Scientist: The target is a TetR family transcriptional regulator. What sort of site does our nanobody face?

Colleague: A mostly helical surface with an adjoining loop. All the structures and outcomes we discuss are computed predictions, not measurements.

Scientist: Here are the sequences, each numbered sequentially rather than by an antibody scheme.

Target: MPRRIDTEERTEQIASAALRVLERVGLAGLSVRGVAAEAGIAAASLRRAFPTQHALRVYCLELIEERVTARISALDLTGRALVDELLAQLLPLDAERRTELLAQVQLGILSVTDAALRPAAIDLSAAVDRACRSAIEILVHTGELSEDRDPEYEARRLRALLDGVAMHGLWGGNPQGATPAPDILSRHLDELARPEA

Starting nanobody: QVQLVESGGGLVQAGGSLRLSCAASGYISSVNALGWFRQAPGKEREGVAAMLILANLTLYADSVKGRFTISRDKGKNTVYLQMDSLKPEDTATYYCAAGSYLTLEDDYYQWGQGTQVTVSS

The two are predicted to dock like this:
């Protein structure tokens, strides 16, 4: 007798396979055939859910956003410690976070010449902006942002710094070096408690 | 654009409890904070509780601290307001709101339709 496959089990099977393929080949190498092979299902079956490479790419980006959000939401920290760890979730400090960052960078590049990817690129960028705004809001609440500083400007400045630190971690061939990137962010955050020079 | 739908209002006796729900749908990635506001007849709308979507950072009006708890369902786009030890002065229409900043000020850009809470003495 043919066995009926649970919709939730199939969804998890596809999600896990998509992330494994993404880790191996990046967003640019993602394909329906590759994900179907990884998941152990027929390509025709996957193509019904994801008729185009674009649909599959968007799905993978939604998975990344969900995973990052879940990790941040699960943090049982407060104050400055929460800010430090929240930002660390967006750095390439392990294979998972490196894969997520690489996909984000690739999406940004691809969206320059593929207008169909632009909404997904905007959404993912907005999610990172939200994390930076949350970090600044925590500092405001704890009195660790000087009153003469503009929270909206500081959130944008923090985002730019985070992106730069993340890119340095990516280019260096090692996950986040022991000293430079944490020091740069830590010093910046310490400085926010002081008035602007 | 995000859409907000409140539910869970009703009539309750003083000292009782009630839980409000706010279901968010649509373009949620632009939202950083969700807040609960209330408006009693003849009064200005006031902030009650608010939280960040990404982290457990919450604000409460002094009048509700220790009695009300705002929370979020991590697996769903739903925010709750648990209201314990209710008082007649908590009687109001309660609104869910979405915005960019965590505040109890009326600086939110998207609002639900409201749900009535009535606390009898």
């Amino acid at each position: 007798m043919p066995r009926r496959i649970d919709t939730e089990e199939r969804t998890e099977q596809i999600a896990s396979a998509a992330l494994r393929v993404l880790e191996r080949v990046g967003l640019a190498g993602l394909s329906v055939r590759g994900v179907a092979a990884e998941a152990g299902i027929a390509a025709a079956s996957l193509r019904r859910a994801f008729p185009t490479q674009h649909a599959l790419r968007v799905y993978c980006l939604e998975l990344i956003e969900e995973r990052v959000t879940a990790r941040i939401s699960a943090l049982d920290l407060t104050g400055r410690a929460l800010v430090d760890e929240l930002l660390a979730q967006l750095l390439p400090l392990d294979a998972e976070r490196r894969t997520e960052l690489l996909a984000q960078v690739q999406l940004g590049i691809l969206s320059v010449t593929d207008a169909a990817l632009r909404p997904a690129a905007i959404d993912l960028s907005a999610a990172v902006d939200r994390a930076c705004r949350s970090a600044i809001e925590i500092l405001v609440h704890t009195g660790e942002l000087s009153e003469d500083r503009d929270p909206e400007y500081e959130a944008r400045r923090l985002r730019a710094l985070l992106d730069g630190v993340a890119m340095h971690g990516l280019w260096g061939g090692n996950p986040q070096g022991a000293t430079p990137a944490p020091d740069i962010l830590s010093r910046h955050l310490d400085e926010l408690a002081r008035p602007e020079a | 654009q995000v859409q907000l739908v409140e539910s869970g209002g009703g009539l309750v006796q003083a000292g009782g409890s009630l839980r409000l729900s706010c279901a968010a749908s649509g373009y949620i990635s632009s939202v950083n904070a969700l807040g609960w506001f209330r408006q009693a007849p003849g009064k200005e709308r006031e902030g009650v509780a608010a939280m960040l979507i990404l982290a457990n950072l919450t604000l409460y009006a002094d009048s509700v601290k220790g009695r009300f708890t705002i929370s979020r369902d991590k697996g769903k786009n739903t925010v709750y307001l648990q209201m314990d030890s209710l008082k007649p002065e908590d009687t109001a229409t309660y609104y869910c709101a979405a915005g960019s900043y965590l505040t109890l000020e009326d600086d939110y850009y998207q609002w639900g339709q409201g749900t009535q809470v009535t606390v009898s003495s």

How do they meet?

Colleague: In the binder's CDR1, Tyr27 rests on target Asp123, and Asn32 hydrogen-bonds to target Ser134. In CDR2, Leu52 lies against target Ser134 and Glu137, Leu54 against target Thr69, Arg130 and Ala131, and Leu57 against target Ile138 and His141. In CDR3, Tyr101 leans on target Glu137 and hydrogen-bonds to target Glu152.

Scientist: Each step alters the running best, initially this nanobody. Is Leu59Lys a gain or a loss for binding?

Colleague: A predicted loss. Leu59 in CDR2 only grazes target His141, and with lysine the binder has no reliable placement. A positive charge may be unwelcome beside that ring.

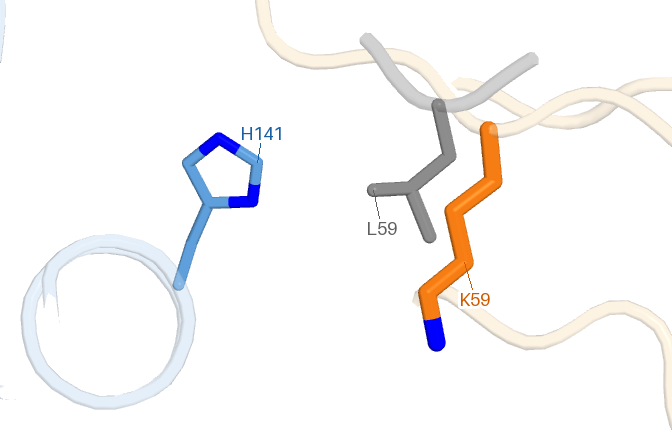
Leu59Lys near target His141, with the old side chain gray, the new one orange and target residues blue. Dashes in these pictures mark polar contacts in a single prediction; some don't hold up in repeat predictions, and the text doesn't count them.

Scientist: Does Ser29Asn/Leu54Thr hurt binding?

Colleague: Yes, predicted binding suffers. Ser29 in CDR1 brushes target Glu65, Ala126 and Arg130, while Leu54 sits against target Thr69, Arg130 and Ala131. The variant's position is uncertain. Shorter, more polar threonine may cover leucine's patch poorly, though either substitution could be responsible.

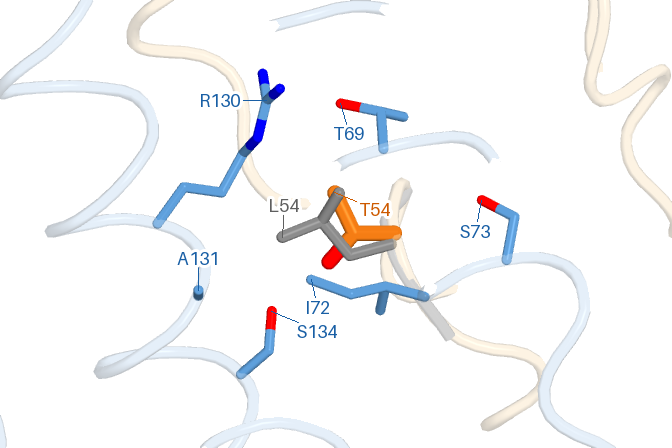
Leu54Thr, overlaid on the earlier pose, with target Thr69, Arg130 and Ala131.

Scientist: After Val31Asp/Leu102Lys, does the nanobody bind more or less avidly?

Colleague: Less avidly, the prediction suggests. Val31 in CDR1 lightly touches target Arg130, as Leu102 in CDR3 does target Glu137. Each substitution offers its neighbour an opposite charge, yet no convincing complex emerges. Perhaps such pairs cannot repay the cost of shedding water.

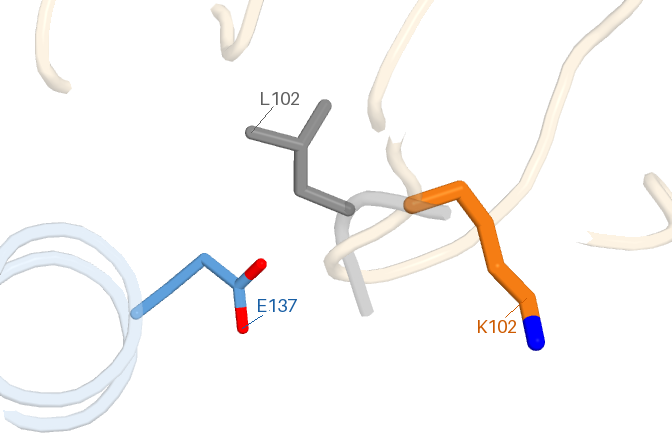
Leu102Lys beside target Glu137.

Scientist: How would you describe the impact of Asn32Glu/Ala55Trp?

Colleague: Negative, as modelled. Asn32 supplies the hydrogen bond to target Ser134, and Ala55 in CDR2 just reaches target Leu82 and Ile138. The variant cannot be placed with confidence. Glutamate may disturb that bond, or tryptophan may be too bulky for the hydrophobic patch.

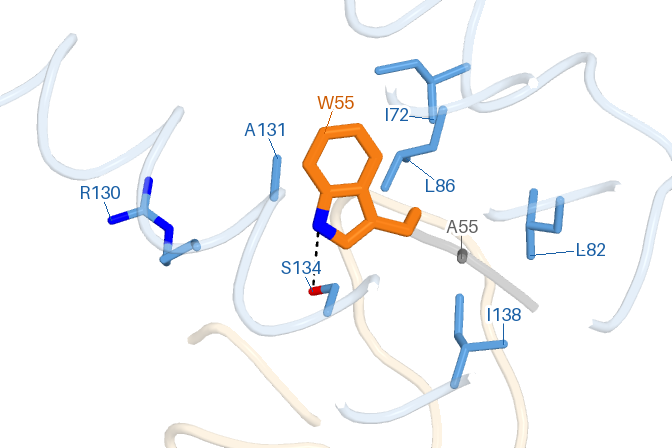
Ala55Trp among target Ile72, Leu82, Leu86 and Ile138.

Scientist: Is Leu104Gly a gain-of-affinity substitution?

Colleague: No, it reduces predicted affinity. Leu104 in CDR3 has no lasting contact with the target, and the variant has no dependable pose, so contacts do not explain this. Glycine might loosen the loop. The starting design remains the running best.

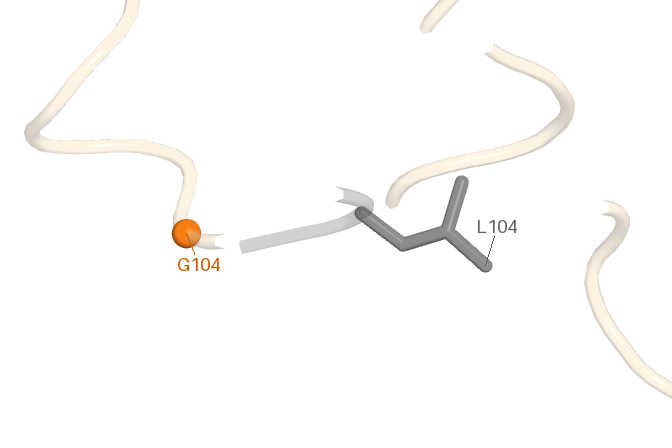
Leu104Gly, overlaid on the earlier pose, with no target residue near enough to draw.

Scientist: In which direction does Tyr101Thr shift affinity?

Colleague: Sharply upward, by prediction. Position 101 gives up tyrosine's contact with target Glu137 and its bond to target Glu152, and threonine hydrogen-bonds to target Arg133 instead. Binder Leu52 also reaches target Ile138, and binder Arg72 bonds to the backbone of target Ser73. The smaller side chain may let the whole nanobody settle better against the helices. This becomes the running best.

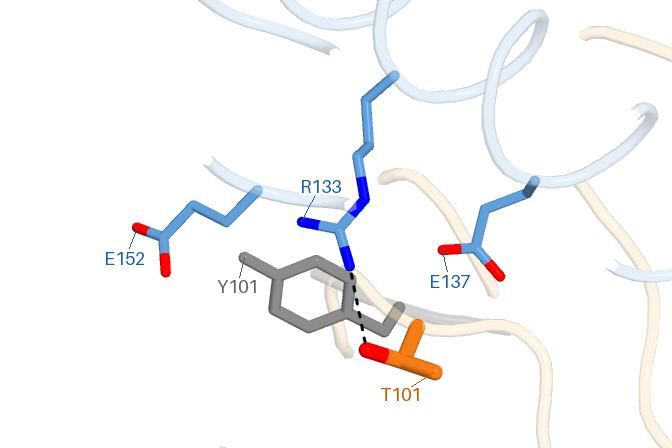
Tyr101Thr with target Arg133, Glu137 and Glu152.

Scientist: Would you call Asn32Phe/Leu57Phe a gain or a loss?

Colleague: A predicted gain. Asn32, by now lying against target Arg130 and Arg133 while bonding to Ser134, gives way to a ring spanning target Arg133, Ser134 and Glu137. Phe57 keeps target Ile138 and His141 and adds Leu82 and Thr142.

Elsewhere, the backbone of binder Ser100 bonds to target Arg133, and binder Leu102 settles on target Glu137. Binder Leu52 leaves that glutamate, and binder Ile28 and Val31 lose backbone bonds to target Arg130. Broader aromatic coverage plausibly outweighs those losses, though neither ring can be credited alone. Both are carried forward.

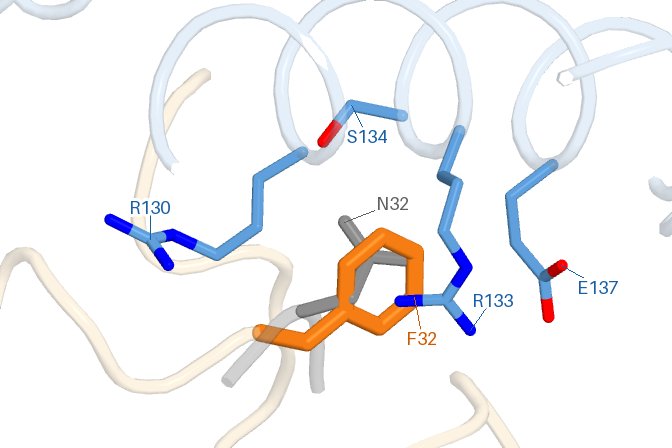
Asn32Phe with target Arg130, Arg133, Ser134 and Glu137.

Scientist: Before Ala55Gly goes on the order sheet, does it hurt binding?

Colleague: Yes, predicted binding suffers badly. Ala55 now nestles against target Leu82, and without its methyl group no clear binding arrangement appears. Glycine removes a hydrophobic contact and makes the backbone more flexible, and either could matter.

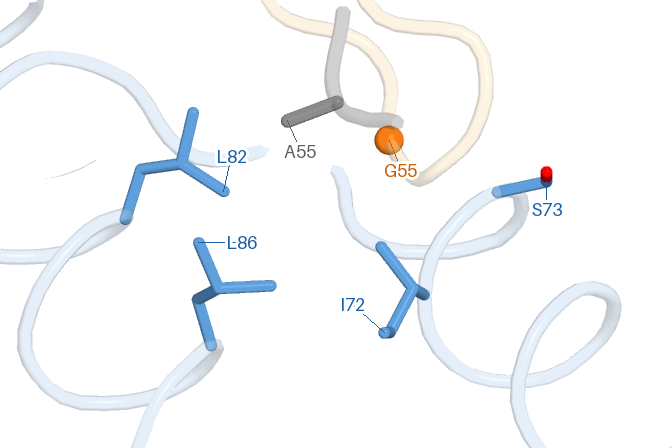
Ala55Gly with target Ile72, Ser73, Leu82 and Leu86.

Scientist: With Thr101Trp/Leu102Gln, is binding more or less avid?

Colleague: Far less avid, as computed. In the running best, Thr101 only skims target Glu137, but Leu102 lies against target Glu137 and His141 and hydrogen-bonds to them through its backbone. The variant's placement is unresolved. Tryptophan may bring back the bulk removed with tyrosine, while glutamine may be a poor stand-in for leucine's nonpolar surface.

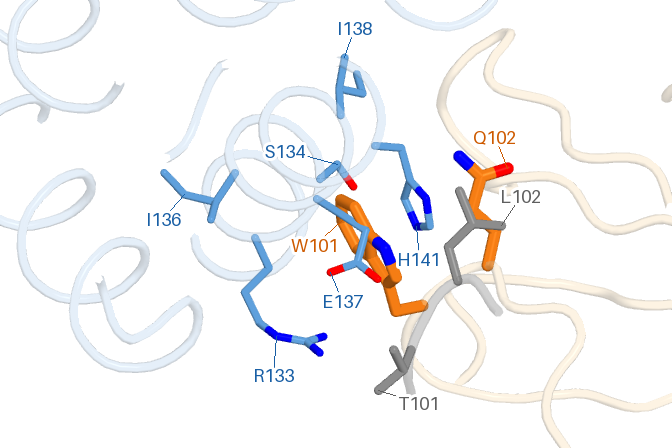
Thr101Trp/Leu102Gln, overlaid on the earlier pose, with target Arg133, Glu137 and His141.

Scientist: What is the impact of Ile53Val/Ser100Asp?

Colleague: Positive, according to the prediction. Position 53 in CDR2 makes no persistent target contact with either side chain, and position 100 in CDR3 keeps its backbone bond to target Arg133, so the contacts leave the gain unexplained. Aspartate could favorably complement the arginine's charge, but no salt bridge appears. Both substitutions join the running best.

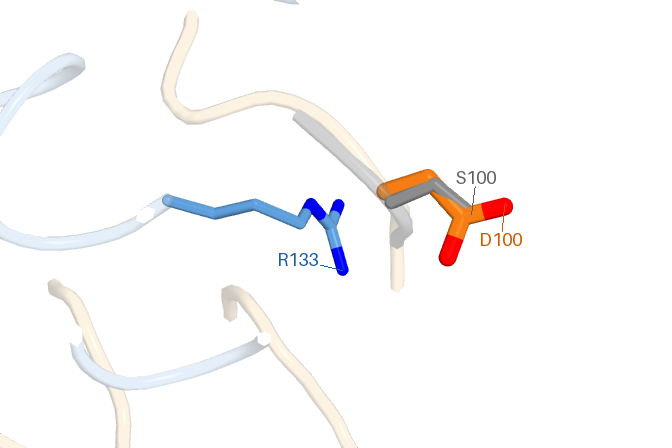
Ser100Asp beside target Arg133.

Scientist: Is Phe57Tyr/Leu59Gln a gain-of-affinity pair?

Colleague: No, modelled affinity falls. Tyr57 retains target Leu82, Ile138 and His141 but loses Thr142. Leu59 now rests on target His141, which glutamine hardly reaches. Binder Asp100 gains a salt bridge to target Arg133, apparently without compensating. This part of the target seems to prefer nonpolar partners.

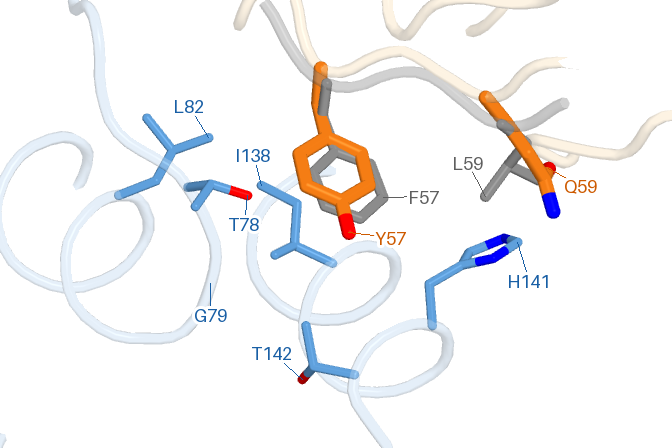
Phe57Tyr/Leu59Gln with target Leu82, Ile138, His141 and Thr142.

Scientist: Predict which way Thr101Gly/Leu102His moves affinity.

Colleague: Downward, with a large drop expected. Gly101 loses threonine's light touch on target Glu137. His102 still lies against that glutamate and keeps the backbone bond to target His141, but loses the bond to the former and the packing against the latter. Binder Phe57 also slips off target Leu82 and Thr142. Although binder Leu52 regains target Glu137 and the backbone of binder Leu54 bonds to target Ser73, altering CDR3 appears to unsettle CDR2.

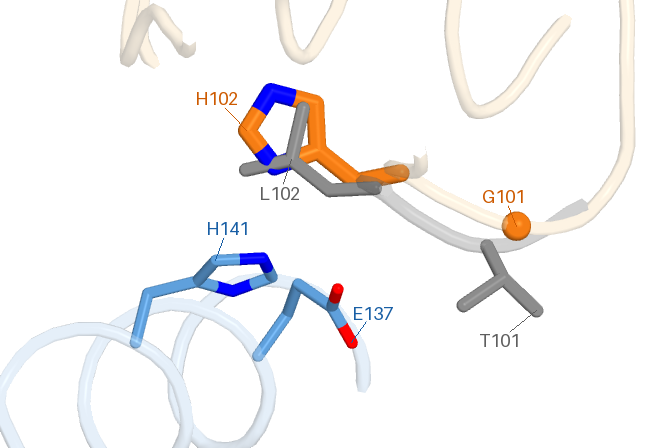
Thr101Gly/Leu102His with target Glu137 and His141.

Scientist: Is Asn56Thr/Leu102Trp a gain or a loss, in your view?

Colleague: A large predicted loss. Asn56 in CDR2 skirts target Ser73, Leu75, Leu77 and Leu82, whereas threonine brushes only Ser73. Trp102 still covers target Glu137 and His141, but the backbone bonds disappear. Binder Leu52 loses target Ile138, and binder Phe57 loses target Leu82 and Thr142. The large indole may prop the interface apart, though this step does not isolate it.

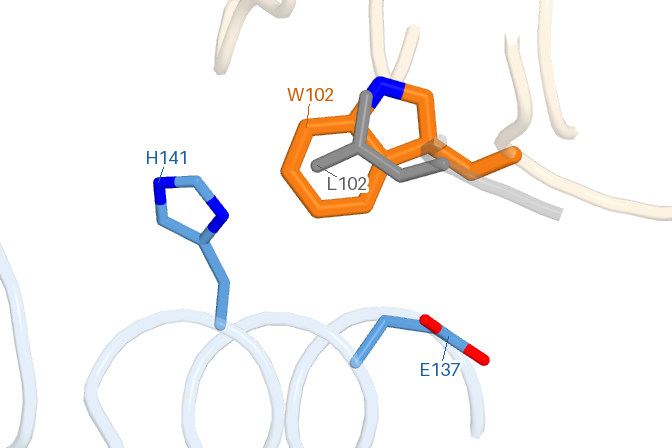
Leu102Trp with target Glu137 and His141.

Scientist: Would Leu52Val/Phe57Leu hurt binding?

Colleague: Yes, severely in the prediction. Leu52 covers target Ser134 and Ile138, and Phe57 spans target Leu82, Ile138, His141 and Thr142. With both shrunk, no trustworthy pose remains. The smaller side chains probably leave the surface around target Ile138 underfilled.

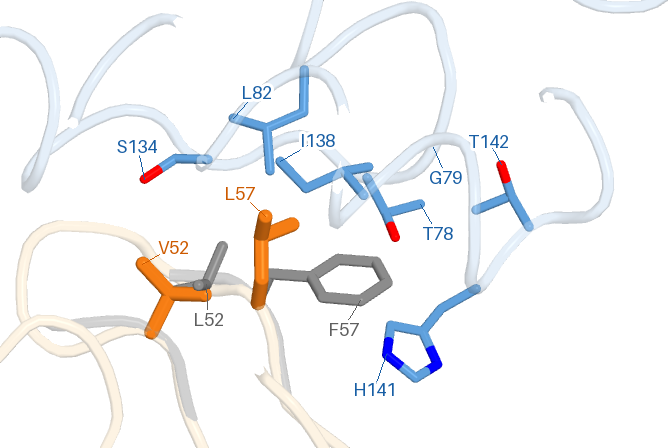
Leu52Val/Phe57Leu, overlaid on the earlier pose, with target Leu82, Ser134, Ile138, His141 and Thr142.

Scientist: After Asn56Ile/Thr101Ser, does the nanobody hold on more or less avidly?

Colleague: Less avidly, as modelled. Ile56 makes the same glancing contacts as asparagine with target Ser73, Leu75, Leu77 and Leu82, and Ser101 skims target Glu137 as threonine does. The contacts offer no explanation, but they show that a hydrophobic residue near leucines does not automatically pack against them.

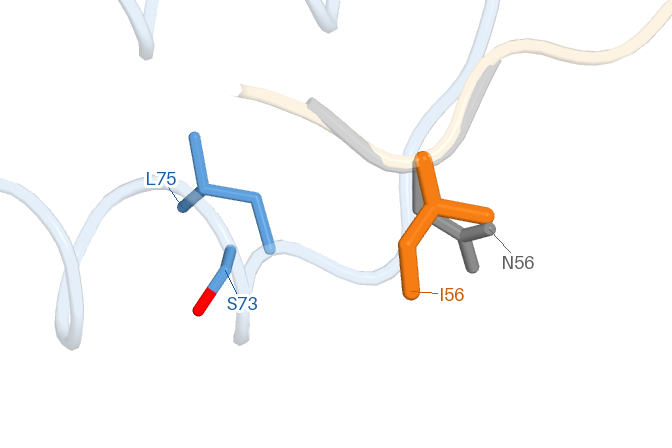
Asn56Ile with target Ser73 and Leu75.

Scientist: How would you describe the effect of Tyr27Ser?

Colleague: Negligible, by prediction. Although Tyr27 meets target Asp123 in the starting design, it has no stable target contact in the running best, and serine makes none either. The substitution is not kept.

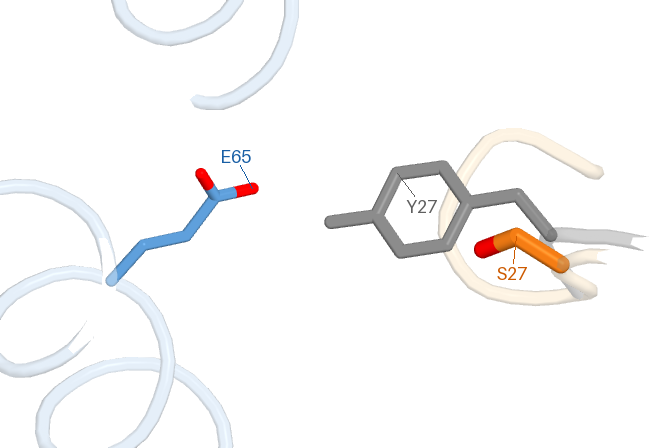
Tyr27Ser with target Glu65.

Scientist: Does Tyr27Met raise affinity?

Colleague: No, computed affinity is about unchanged. Methionine, like tyrosine, finds no steady partner on the target. Aromatic, small polar and flexible nonpolar side chains fare alike, suggesting that this CDR1 position contributes little. Tyrosine stays.

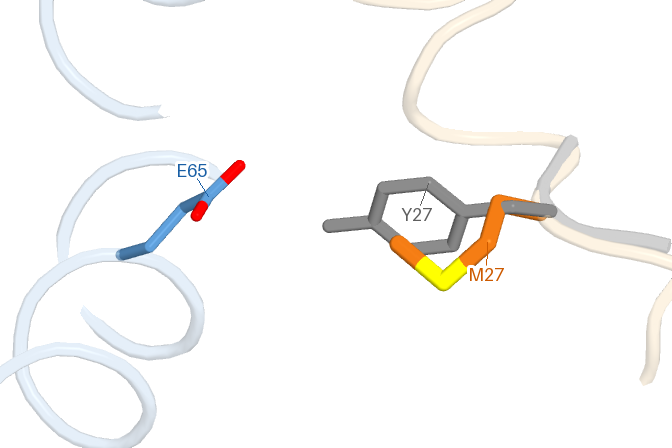
Tyr27Met with target Glu65.

Scientist: Which way does Leu54Pro/Leu59Phe shift affinity?

Colleague: Steeply downward, in the prediction. Leu54 fits against target Thr69, Ile72 and Ala131, whereas proline merely grazes target Ile72, Ser73 and Ser134. Phe59 preserves leucine's contact with target His141. That points toward proline, with its short reach and constrained backbone, although phenylalanine may share the blame.

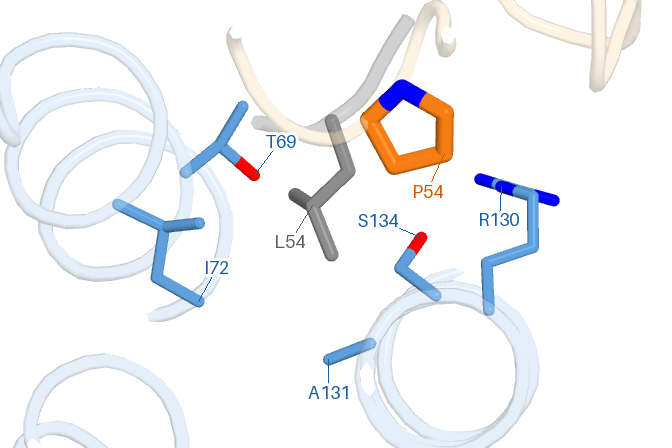
Leu54Pro with target Thr69, Ile72, Ala131 and Ser134.

Scientist: Which design is best overall?

Colleague: The one carrying Asn32Phe/Ile53Val/Leu57Phe/Ser100Asp/Tyr101Thr. It is predicted to bind far better than the start, and its interface is modelled with confidence.

Final nanobody: QVQLVESGGGLVQAGGSLRLSCAASGYISSVFALGWFRQAPGKEREGVAAMLVLANFTLYADSVKGRFTISRDKGKNTVYLQMDSLKPEDTATYYCAAGDTLTLEDDYYQWGQGTQVTVSS

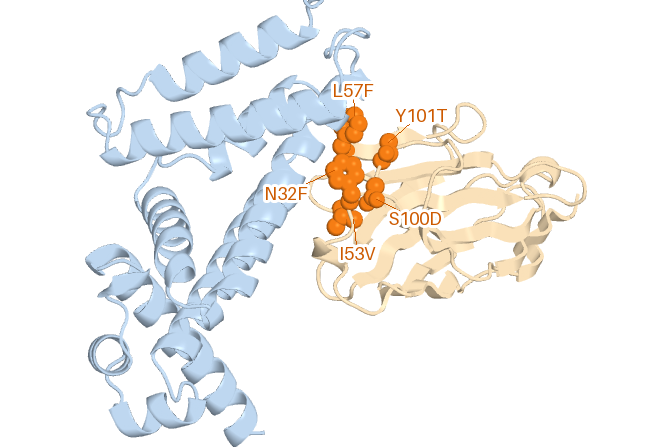
The whole final complex, with the target pale blue, the binder pale orange and side chains that differ from the start as orange spheres.

Scientist: So what does this target want from a binder?

Colleague: The predictions favor a nonpolar CDR2: Leu52 on target Ser134 and Ile138, Leu54 on target Thr69, Ile72 and Ala131, a small Ala55 near target Leu82, Phe57 across target Leu82, Ile138, His141 and Thr142, and Leu59 on target His141. In CDR1, they favor Phe32 over target Arg133, Ser134 and Glu137.

Backbone hydrogen bonds complete the interface, from binder Ser29 to target Arg130, binder Asp100 to target Arg133, and binder Leu102 to target Glu137 and His141, where its side chain also rests. Threonine in place of tyrosine at binder position 101 is the only gain traceable to a single substitution.

On the binder, the predictions argue against glycine at 55 or 104 and lysine at 59. With less certainty, because the substitutions come in pairs, they also discourage shrinking 52, 54 or 57, adding polarity at 57, and replacing Leu102 with a polar or bulky residue.